Reading a nanobody interface through its side chains

A tryptophan, with its broad indole ring, sits in a loop of our target, an ankyrin repeat domain-containing protein from Streptomyces. The site spans loops and helices and mixes aromatic, acidic and polar side chains. The binder is a nanobody of 126 residues. Every structure and binding outcome here is predicted by computer, and none is measured.

Target sequence: MQPADSERYEMSPVHVAVETDDLAELTRLLDAGADPDEFDGYSGWTPLLHAIDREADGAVQTGKPLQAACTAVLLAYGADPERPSRDGLTPLHLAFQSRHDMAVRLIEAHTARRHAGE

Starting nanobody: QVQLVESGGGLVQAGDSLRLSCAASGRIPAINRMGWFRQALGKEREFVAVIKWAAGRTYYTDSVKGRFTISRDNAKNTVYLQMNSLKPEDTAVYYCARYDYDLVVSSHDESDVDYWGQGTQVTVSS

Structure prediction before any mutation:
Amino acid sequence: MQPADSERYEMSPVHVAVETDDLAELTRLLDAGADPDEFDGYSGWTPLLHAIDREADGAVQTGKPLQAACTAVLLAYGADPERPSRDGLTPLHLAFQSRHDMAVRLIEAHTARRHAGE
Amino acid sequence: QVQLVESGGGLVQAGDSLRLSCAASGRIPAINRMGWFRQALGKEREFVAVIKWAAGRTYYTDSVKGRFTISRDNAKNTVYLQMNSLKPEDTAVYYCARYDYDLVVSSHDESDVDYWGQGTQVTVSS
Repeated sequence: MQPADSERYEMSPVHVAVETDDLAELTRLLDAGADPDEFDGYSGWTPLLHAIDREADGAVQTGKPLQAACTAVLLAYGADPERPSRDGLTPLHLAFQSRHDMAVRLIEAHTARRHAGE
Repeated sequence: QVQLVESGGGLVQAGDSLRLSCAASGRIPAINRMGWFRQALGKEREFVAVIKWAAGRTYYTDSVKGRFTISRDNAKNTVYLQMNSLKPEDTAVYYCARYDYDLVVSSHDESDVDYWGQGTQVTVSS
């Protein structure tokens, strides 16, 4: 029997680690060969987009300092800094709209490094 | 153009439960927030609960924490508010809201709401 509604949707382990800010589990999964650009079946987002959103939303909604650790780890493990969601949302667009200044800096640095190696 | 239609309101006794539904006329983008506000007679409309559509992450105003649960069903473009242990203070018109995805502000700030439902009355008698 297939799940019929969102209450039965299960995120993949990479996306769960991003959502729960579990950096150790995220790193373990990436070391084990998980795809850093794996689309989430529900949202159509990459883990990078997911991380940018969670980090920015968390800071705004809780008042806690903005963090960028999951974003940085994903990029370090080869996440494409320019890969959009299935609906066309780019990491840079989301980072700017979310005022996630650290993510902007990280995305731009990794984009520049990738283009320099071409 | 998105239309939001609430249902499930009614008259109940203190301690009862109700489930509100809000059906959207079109697909809700993954980046959006959907939420509930309420307005008691003679008071300003106030934030109740919000859900980030993609991740399912939720936030609540303090007075409803532990009693109310917001949830969503992407396939039906519907957001729900399960209201348990209702109190007379919960009496209000409950409004479904879809936030503007371009703004990064607290969910309490209704100035970021793009679309409102027509509202559904919840009345809790003592």

Numbering runs sequentially along each chain and follows no antibody scheme. In the starting model, the nanobody's CDR1 loop lies against target Ser43 and Trp45, CDR2 forms salt bridges with target Glu19, Asp53 and Asp57, and CDR3 meets target Gln61, Gln97 and Ser98. All changes are to the nanobody, and each trial is compared with the parent sequence, meaning the best design so far.

Q: What does Ser107→Leu do in CDR3?

A: Predicted binding is weaker. Serine hydrogen-bonds to target Gln61, with both backbone and side-chain bonding, whereas leucine only rests against it. Binder Val104 also loses contact with target Ser98. Polar bonds seem to be surrendered for little in return, and Ser107 stays.

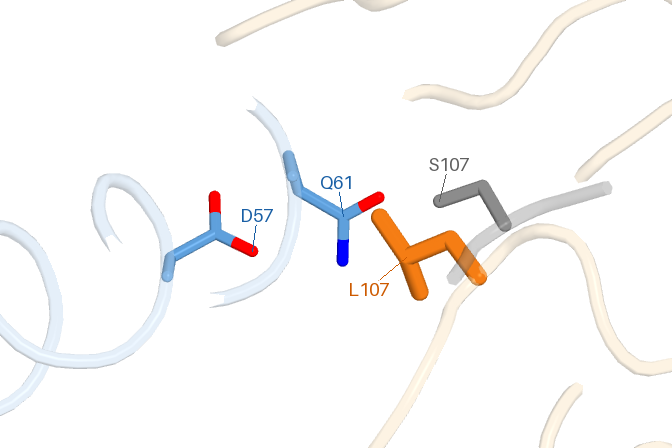
Ser107→Leu beside target Asp57 and Gln61, with the old side chain gray, the new one orange and target residues blue. Throughout, dashed lines are the polar contacts of just the one model drawn; a bond that most other predictions lack is treated as absent in the text.

Q: What follows from Tyr59→Thr in CDR2 together with Asp102→Glu in CDR3?

A: Computed binding goes down sharply, and no reliable pose emerges. In the parent, Tyr59 hydrogen-bonds to target Asp57 and lies against it and Gln61, while Asp102 only grazes target Gln97. Losing the ring is the likelier cause, but this trial cannot separate the changes. Neither is kept.

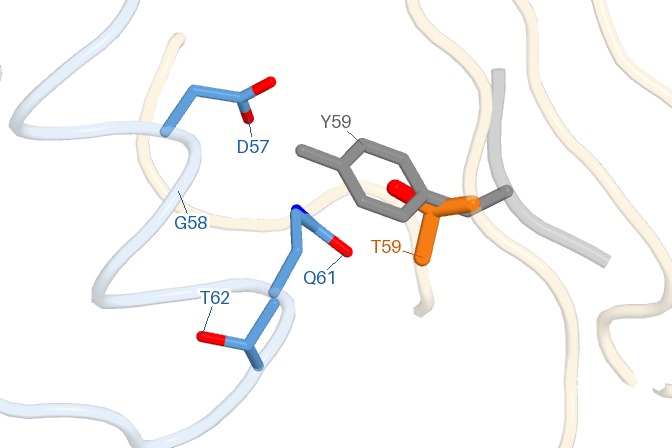
Tyr59→Thr with target Asp57, Gly58, Gln61 and Thr62.

Q: How does Ser107→Arg compare with the parent?

A: Predicted binding is about the same. Arginine gives up the hydrogen bonds to target Gln61 and leans on target Val60. Meanwhile binder Arg33 gains a salt bridge with target Asp57, and binder Val105 settles against target Val60 and Ser98. These gains may offset the loss. The parent keeps its serine.

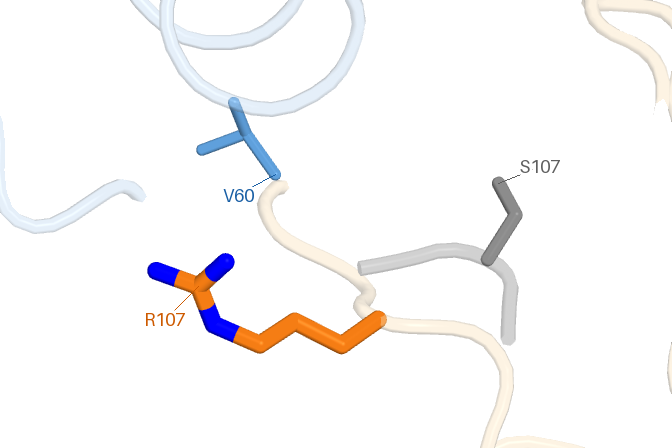
Ser107→Arg near target Val60, with the old binder laid onto the new pose.

Q: What about Ile31→Thr in CDR1, paired with Asp102→Glu?

A: The pair is expected to help. Threonine, smaller and more polar, touches target Trp45 just as isoleucine does. The longer glutamate exchanges a glancing contact with target Gln97 for one with His93. These contacts do not explain the gain, and neither change can be credited alone. Both enter the parent sequence.

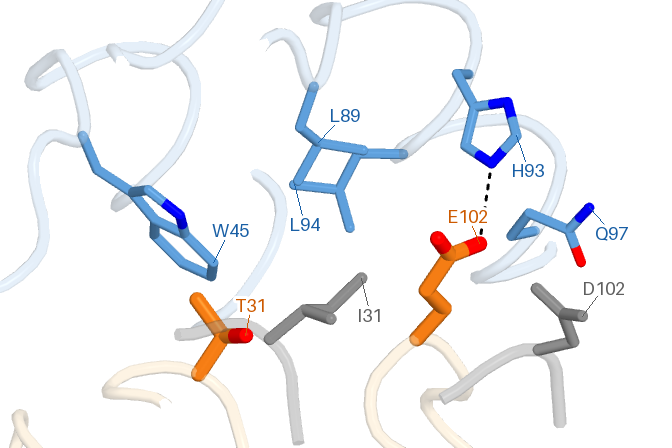
Ile31→Thr and Asp102→Glu with target Trp45, Leu89, His93, Leu94 and Gln97.

Q: What happens with Tyr59→Thr plus Ser106→Thr in CDR3?

A: Computed binding goes down. Tyr59 covers target Asp57, Gln61 and Thr62, but threonine scarcely reaches Gln61. Thr106 sits more firmly on target Val60 than serine does. The nanobody shifts, and its Trp53 loses a hydrogen bond to target Tyr42, while its Arg27 gains a salt bridge with target Asp87. The rearrangement apparently fails to replace the ring, and the parent stands.

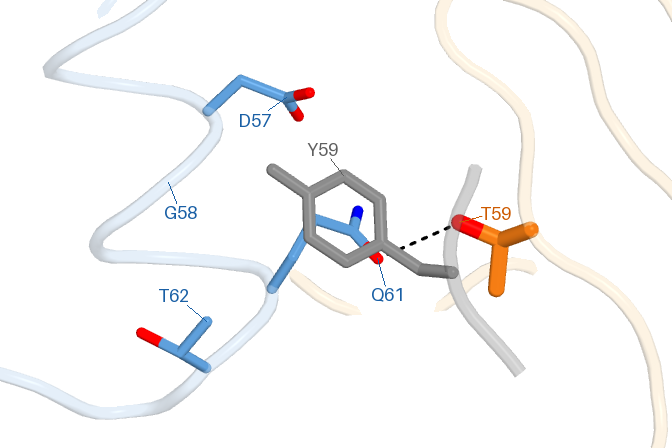
Tyr59→Thr beside target Asp57, Gly58, Gln61 and Thr62.

Q: What does Tyr59→Asn do alone?

A: Predicted binding is much weaker, with no dependable placement on the target. Asparagine can form hydrogen bonds, but lacks the reach and flat face that tyrosine lays over target Asp57, Gln61 and Thr62. Polarity alone seems insufficient here, so Tyr59 remains.

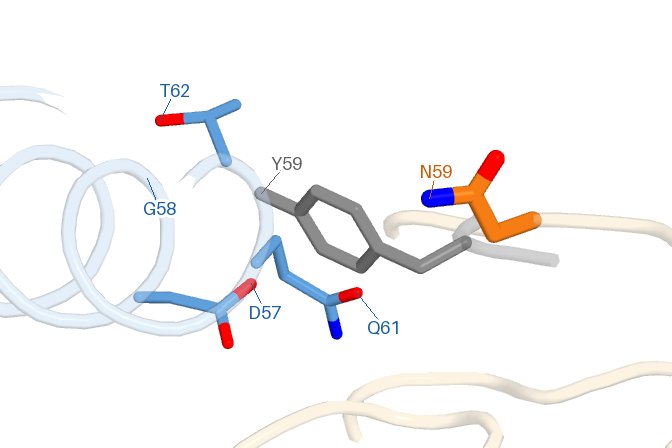
Tyr59→Asn with target Asp57, Gly58, Gln61 and Thr62.

Q: How does Val105→Pro fare in CDR3?

A: It is expected to hurt. Val105 makes a backbone hydrogen bond to target Gln61, while proline only brushes Val60 and Gln61. The pose moves, and binder Trp53 and Ala54 lose contacts with target Tyr42. Proline has no backbone NH and restricts the loop's shape, either of which could be responsible. Valine is retained.

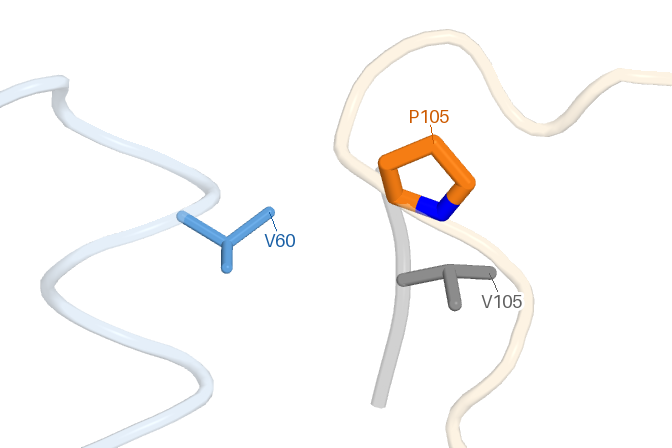
Val105→Pro near target Val60.

Q: What is the effect of Ala54→Phe in CDR2?

A: Computed binding goes up substantially. Alanine touches just target Tyr42, whereas the phenyl ring nestles among Met11, Asp40, Tyr42, Ser43, Trp45 and His50. Binder Lys52 also gains packing against target Trp45, binder Arg57 against Glu19, and binder Thr31 replaces Ala30 against Ser43. The ring probably fills an aromatic-lined hollow that a methyl group leaves empty. Phe54 joins the parent sequence.

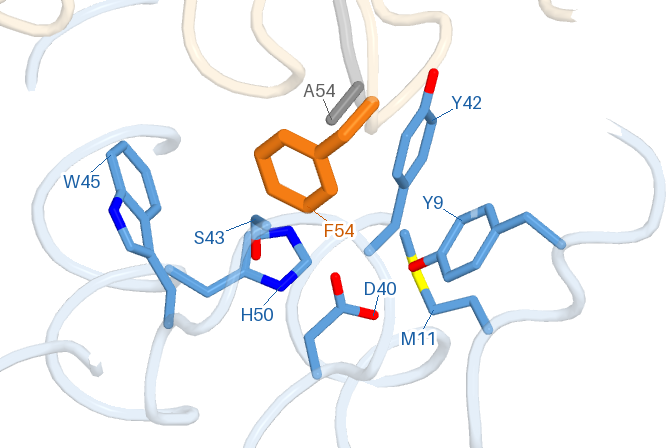
Ala54→Phe among target Tyr9, Met11, Asp40, Tyr42, Ser43, Trp45 and His50.

Q: What comes of Val104→Pro in CDR3?

A: Predicted binding is far weaker. Valine sits against target Asp53, Ala56, Asp57, Val60 and Ser98, and makes a backbone hydrogen bond to Ser98. Proline keeps only the packing on Ser98, and binder Tyr59 loses its hydrogen bond to the target Gly58 backbone. Both valine's branched shape and its backbone bond plausibly matter. The change is dropped.

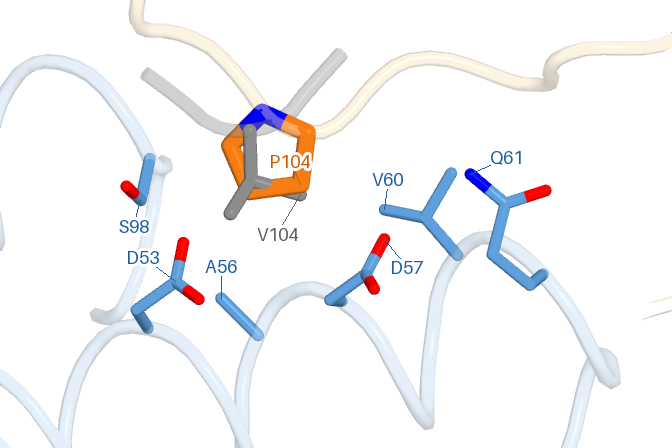
Val104→Pro with target Asp53, Ala56, Asp57, Val60, Gln61 and Ser98.

Q: What results from Lys52→Arg in CDR2 with Glu102→Ser?

A: Together they are expected to hurt badly. Arginine preserves lysine's salt bridge with target Asp53 but not its contact with Trp45. Glu102, which in this parent lies against target Trp45 and Leu89, becomes a serine that merely skims Gln97. Lost packing around Trp45 may be the cost, though either change could dominate. Both are set aside.

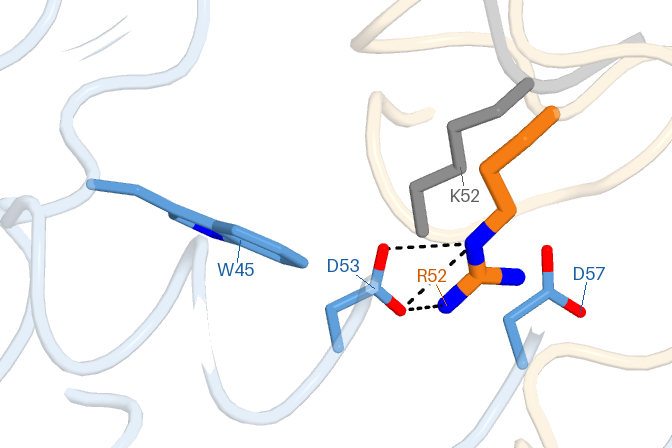
Lys52→Arg beside target Trp45, Asp53 and Asp57.

Q: And Glu102→Gln with Val104→Ser?

A: Computed binding goes down steeply. Glutamine, similar in size to glutamate but uncharged, leaves target Trp45 and Leu89 and finds no lasting partner. Serine only grazes the helical surface that valine covers, and the backbone bond to target Ser98 disappears. Binder Leu103 also parts from target Leu94. Since both positions lose contacts, the blame cannot be assigned, and the parent is unchanged.

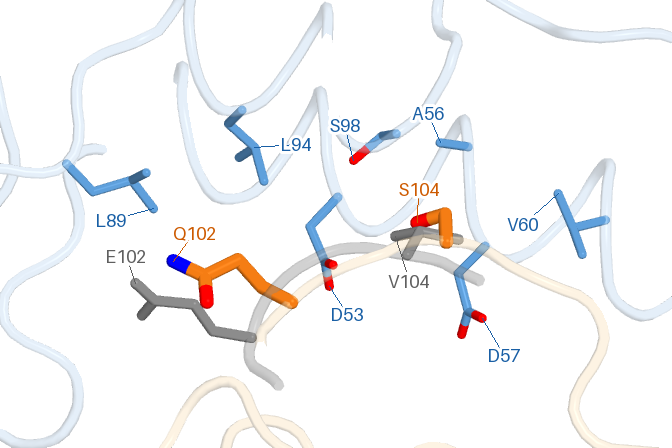
Val104→Ser and Glu102→Gln with target Asp53, Ala56, Asp57, Val60, Leu89, Leu94 and Ser98.

Q: How do Phe54→Leu and Ser106→Leu perform together?

A: Predicted binding is much weaker, and the complex has no trustworthy pose. Leucine is hydrophobic but lacks the flat ring that Phe54 sets among target Tyr42, Trp45 and His50. At 106, a bulkier group replaces a serine that hardly meets target Val60 and Gln61. Either a poorer fit or crowding could explain the result. Neither is adopted.

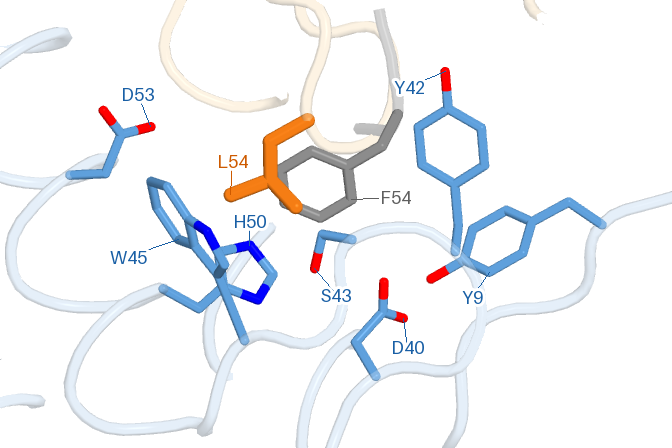
Phe54→Leu among target Tyr9, Asp40, Tyr42, Ser43, Trp45, His50 and Asp53.

Q: What does Phe54→Gly do?

A: This is expected to hurt greatly. Of the ring's contacts, only a faint touch on target Tyr42 survives. The nanobody moves, separating its Lys52 from target Trp45 and its Glu102 from target Leu89. The ring thus appears to hold neighbouring contacts in place, and it stays.

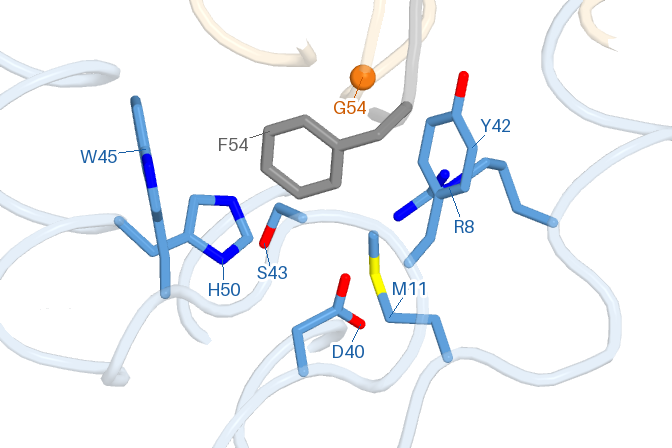
Phe54→Gly with target Arg8, Met11, Asp40, Tyr42, Ser43, Trp45 and His50.

Q: Where do Phe54→Ala and Ser107→Leu lead?

A: Computed binding goes down by a wide margin. Alanine again reaches only target Tyr42, and leucine again trades the hydrogen bonds with target Gln61 for simple packing. Each residue has already fared worse than its counterpart in a single-change trial, so both probably contribute. The parent carries on as before.

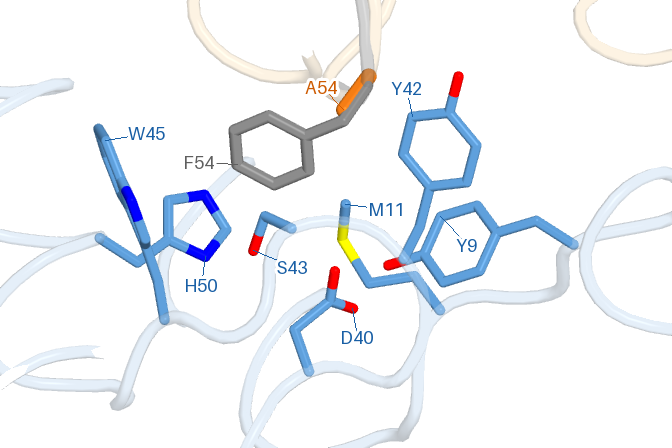
Phe54→Ala among target Tyr9, Met11, Asp40, Tyr42, Ser43, Trp45 and His50.

Q: What is the outcome of Tyr59→Pro?

A: Predicted binding is far weaker, and no convincing pose is found. In the parent, tyrosine lies along target Asp57, Gly58, Gln61 and Thr62 and hydrogen-bonds to the Gly58 backbone. Like threonine and asparagine, proline is probably too short to span this surface, and it may also strain the binder's backbone. Tyrosine is kept.

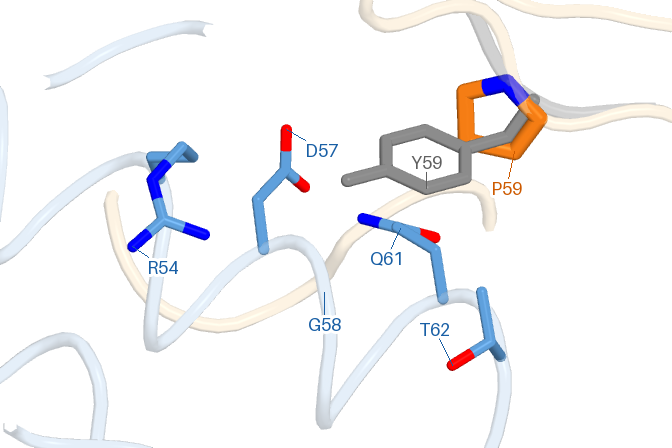
Tyr59→Pro, laid onto the earlier design's pose, with target Arg54, Asp57, Gly58, Gln61 and Thr62.

Q: How does Arg57→Lys play out in CDR2?

A: It is expected to hurt severely, leaving the pose uncertain. Binder Arg57 forms salt bridges with target Glu19, Asp53 and Asp57 and rests against target Arg54. Lysine has the same charge, but its single amino group probably cannot link these acids as arginine's broad guanidinium group does. Arginine remains.

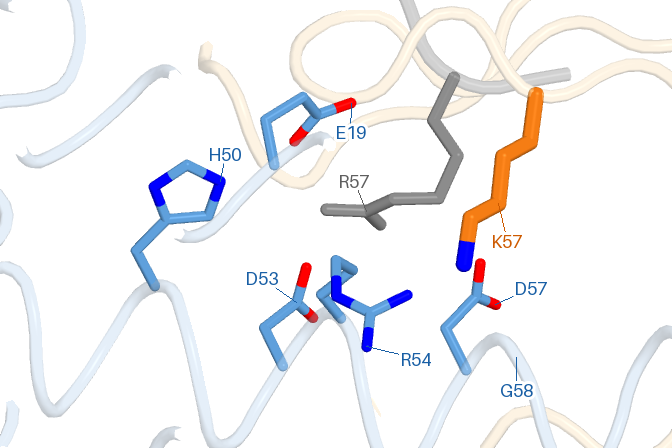
Arg57→Lys with target Glu19, His50, Asp53, Arg54, Asp57 and Gly58.

Q: What does Leu103→Phe bring to CDR3?

A: Predicted binding is stronger. Leucine touches target Leu94 and Gln97, and phenylalanine just Gln97. Elsewhere, binder Arg57 gains packing on target Asp57 while binder Val104 loses it on target Asp53. A flat ring may suit the glutamine side chain, but the contacts offer no clear explanation. Phe103 is carried into the parent sequence.

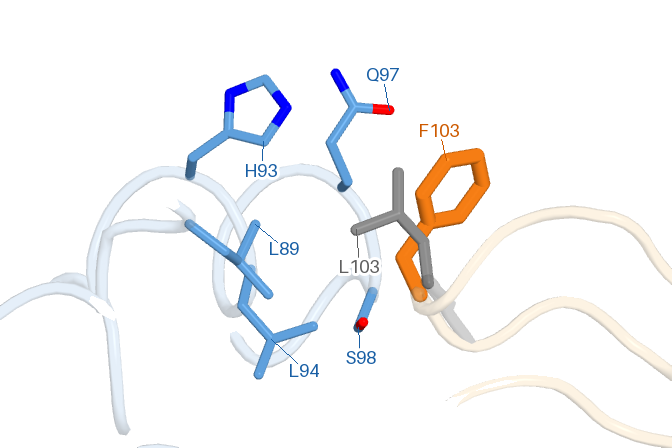
Leu103→Phe beside target Leu89, His93, Leu94, Gln97 and Ser98.

Q: What happens with Val105→Ser?

A: Computed binding goes down heavily. The backbone hydrogen bond to target Gln61 is lost, and serine makes only slight contact with target Val60. The pose shifts, breaking the salt bridge from binder Arg33 to target Asp53. Serine has a backbone NH, so the setback suggests that valine's branched side chain helps position the loop, which would fit the proline result too. Val105 stays.

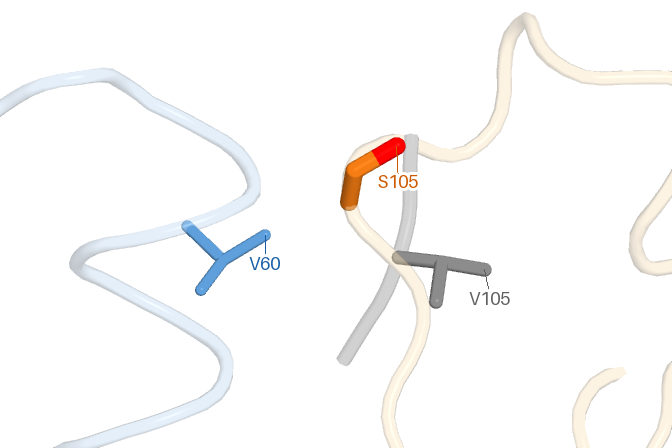
Val105→Ser near target Val60, with the old binder laid onto the new pose.

The best design overall carries Ile31→Thr, Ala54→Phe, Asp102→Glu and Leu103→Phe. Its predicted binding is much stronger than that of the starting nanobody, and its interface is modelled with confidence.

Final nanobody: QVQLVESGGGLVQAGDSLRLSCAASGRIPATNRMGWFRQALGKEREFVAVIKWFAGRTYYTDSVKGRFTISRDNAKNTVYLQMNSLKPEDTAVYYCARYDYEFVVSSHDESDVDYWGQGTQVTVSS

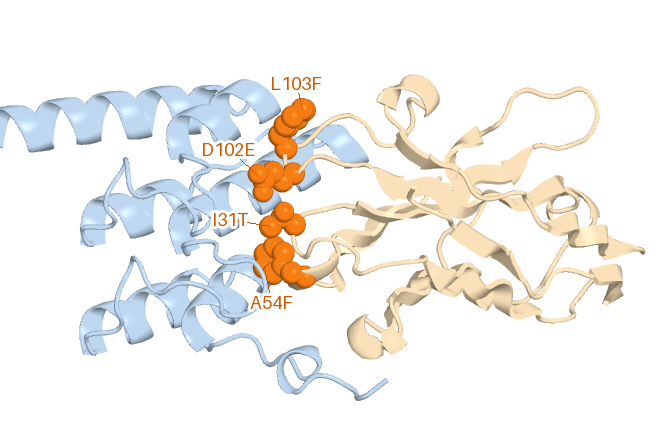
The whole final complex, with the target pale blue, the binder pale orange and side chains that differ from the start as orange spheres.

What does this target want from a binder? In CDR2, the predictions favor an aromatic ring at 54 to fill the space around target Tyr42, Trp45 and His50. They favor arginine at 57 to bridge target Glu19, Asp53 and Asp57, and tyrosine at 59 to lie along the helix from Asp57 to Thr62. Binder Arg33 and Lys52 add positive charge at the same acidic patch.

In CDR3, they favor phenylalanine at 103 against target Gln97, and branched valines at 104 and 105, whose backbones bond to target Ser98 and Gln61. Serine at 107 also bonds to Gln61, though arginine does about as well there. Thr31 and Glu102 are supported as a pair.

The predictions argue against small residues at 54 or 59, proline or serine at 104 or 105, and leucine at 107. They also warn against treating like charges as interchangeable: at binder position 57, lysine is a poor stand-in for arginine.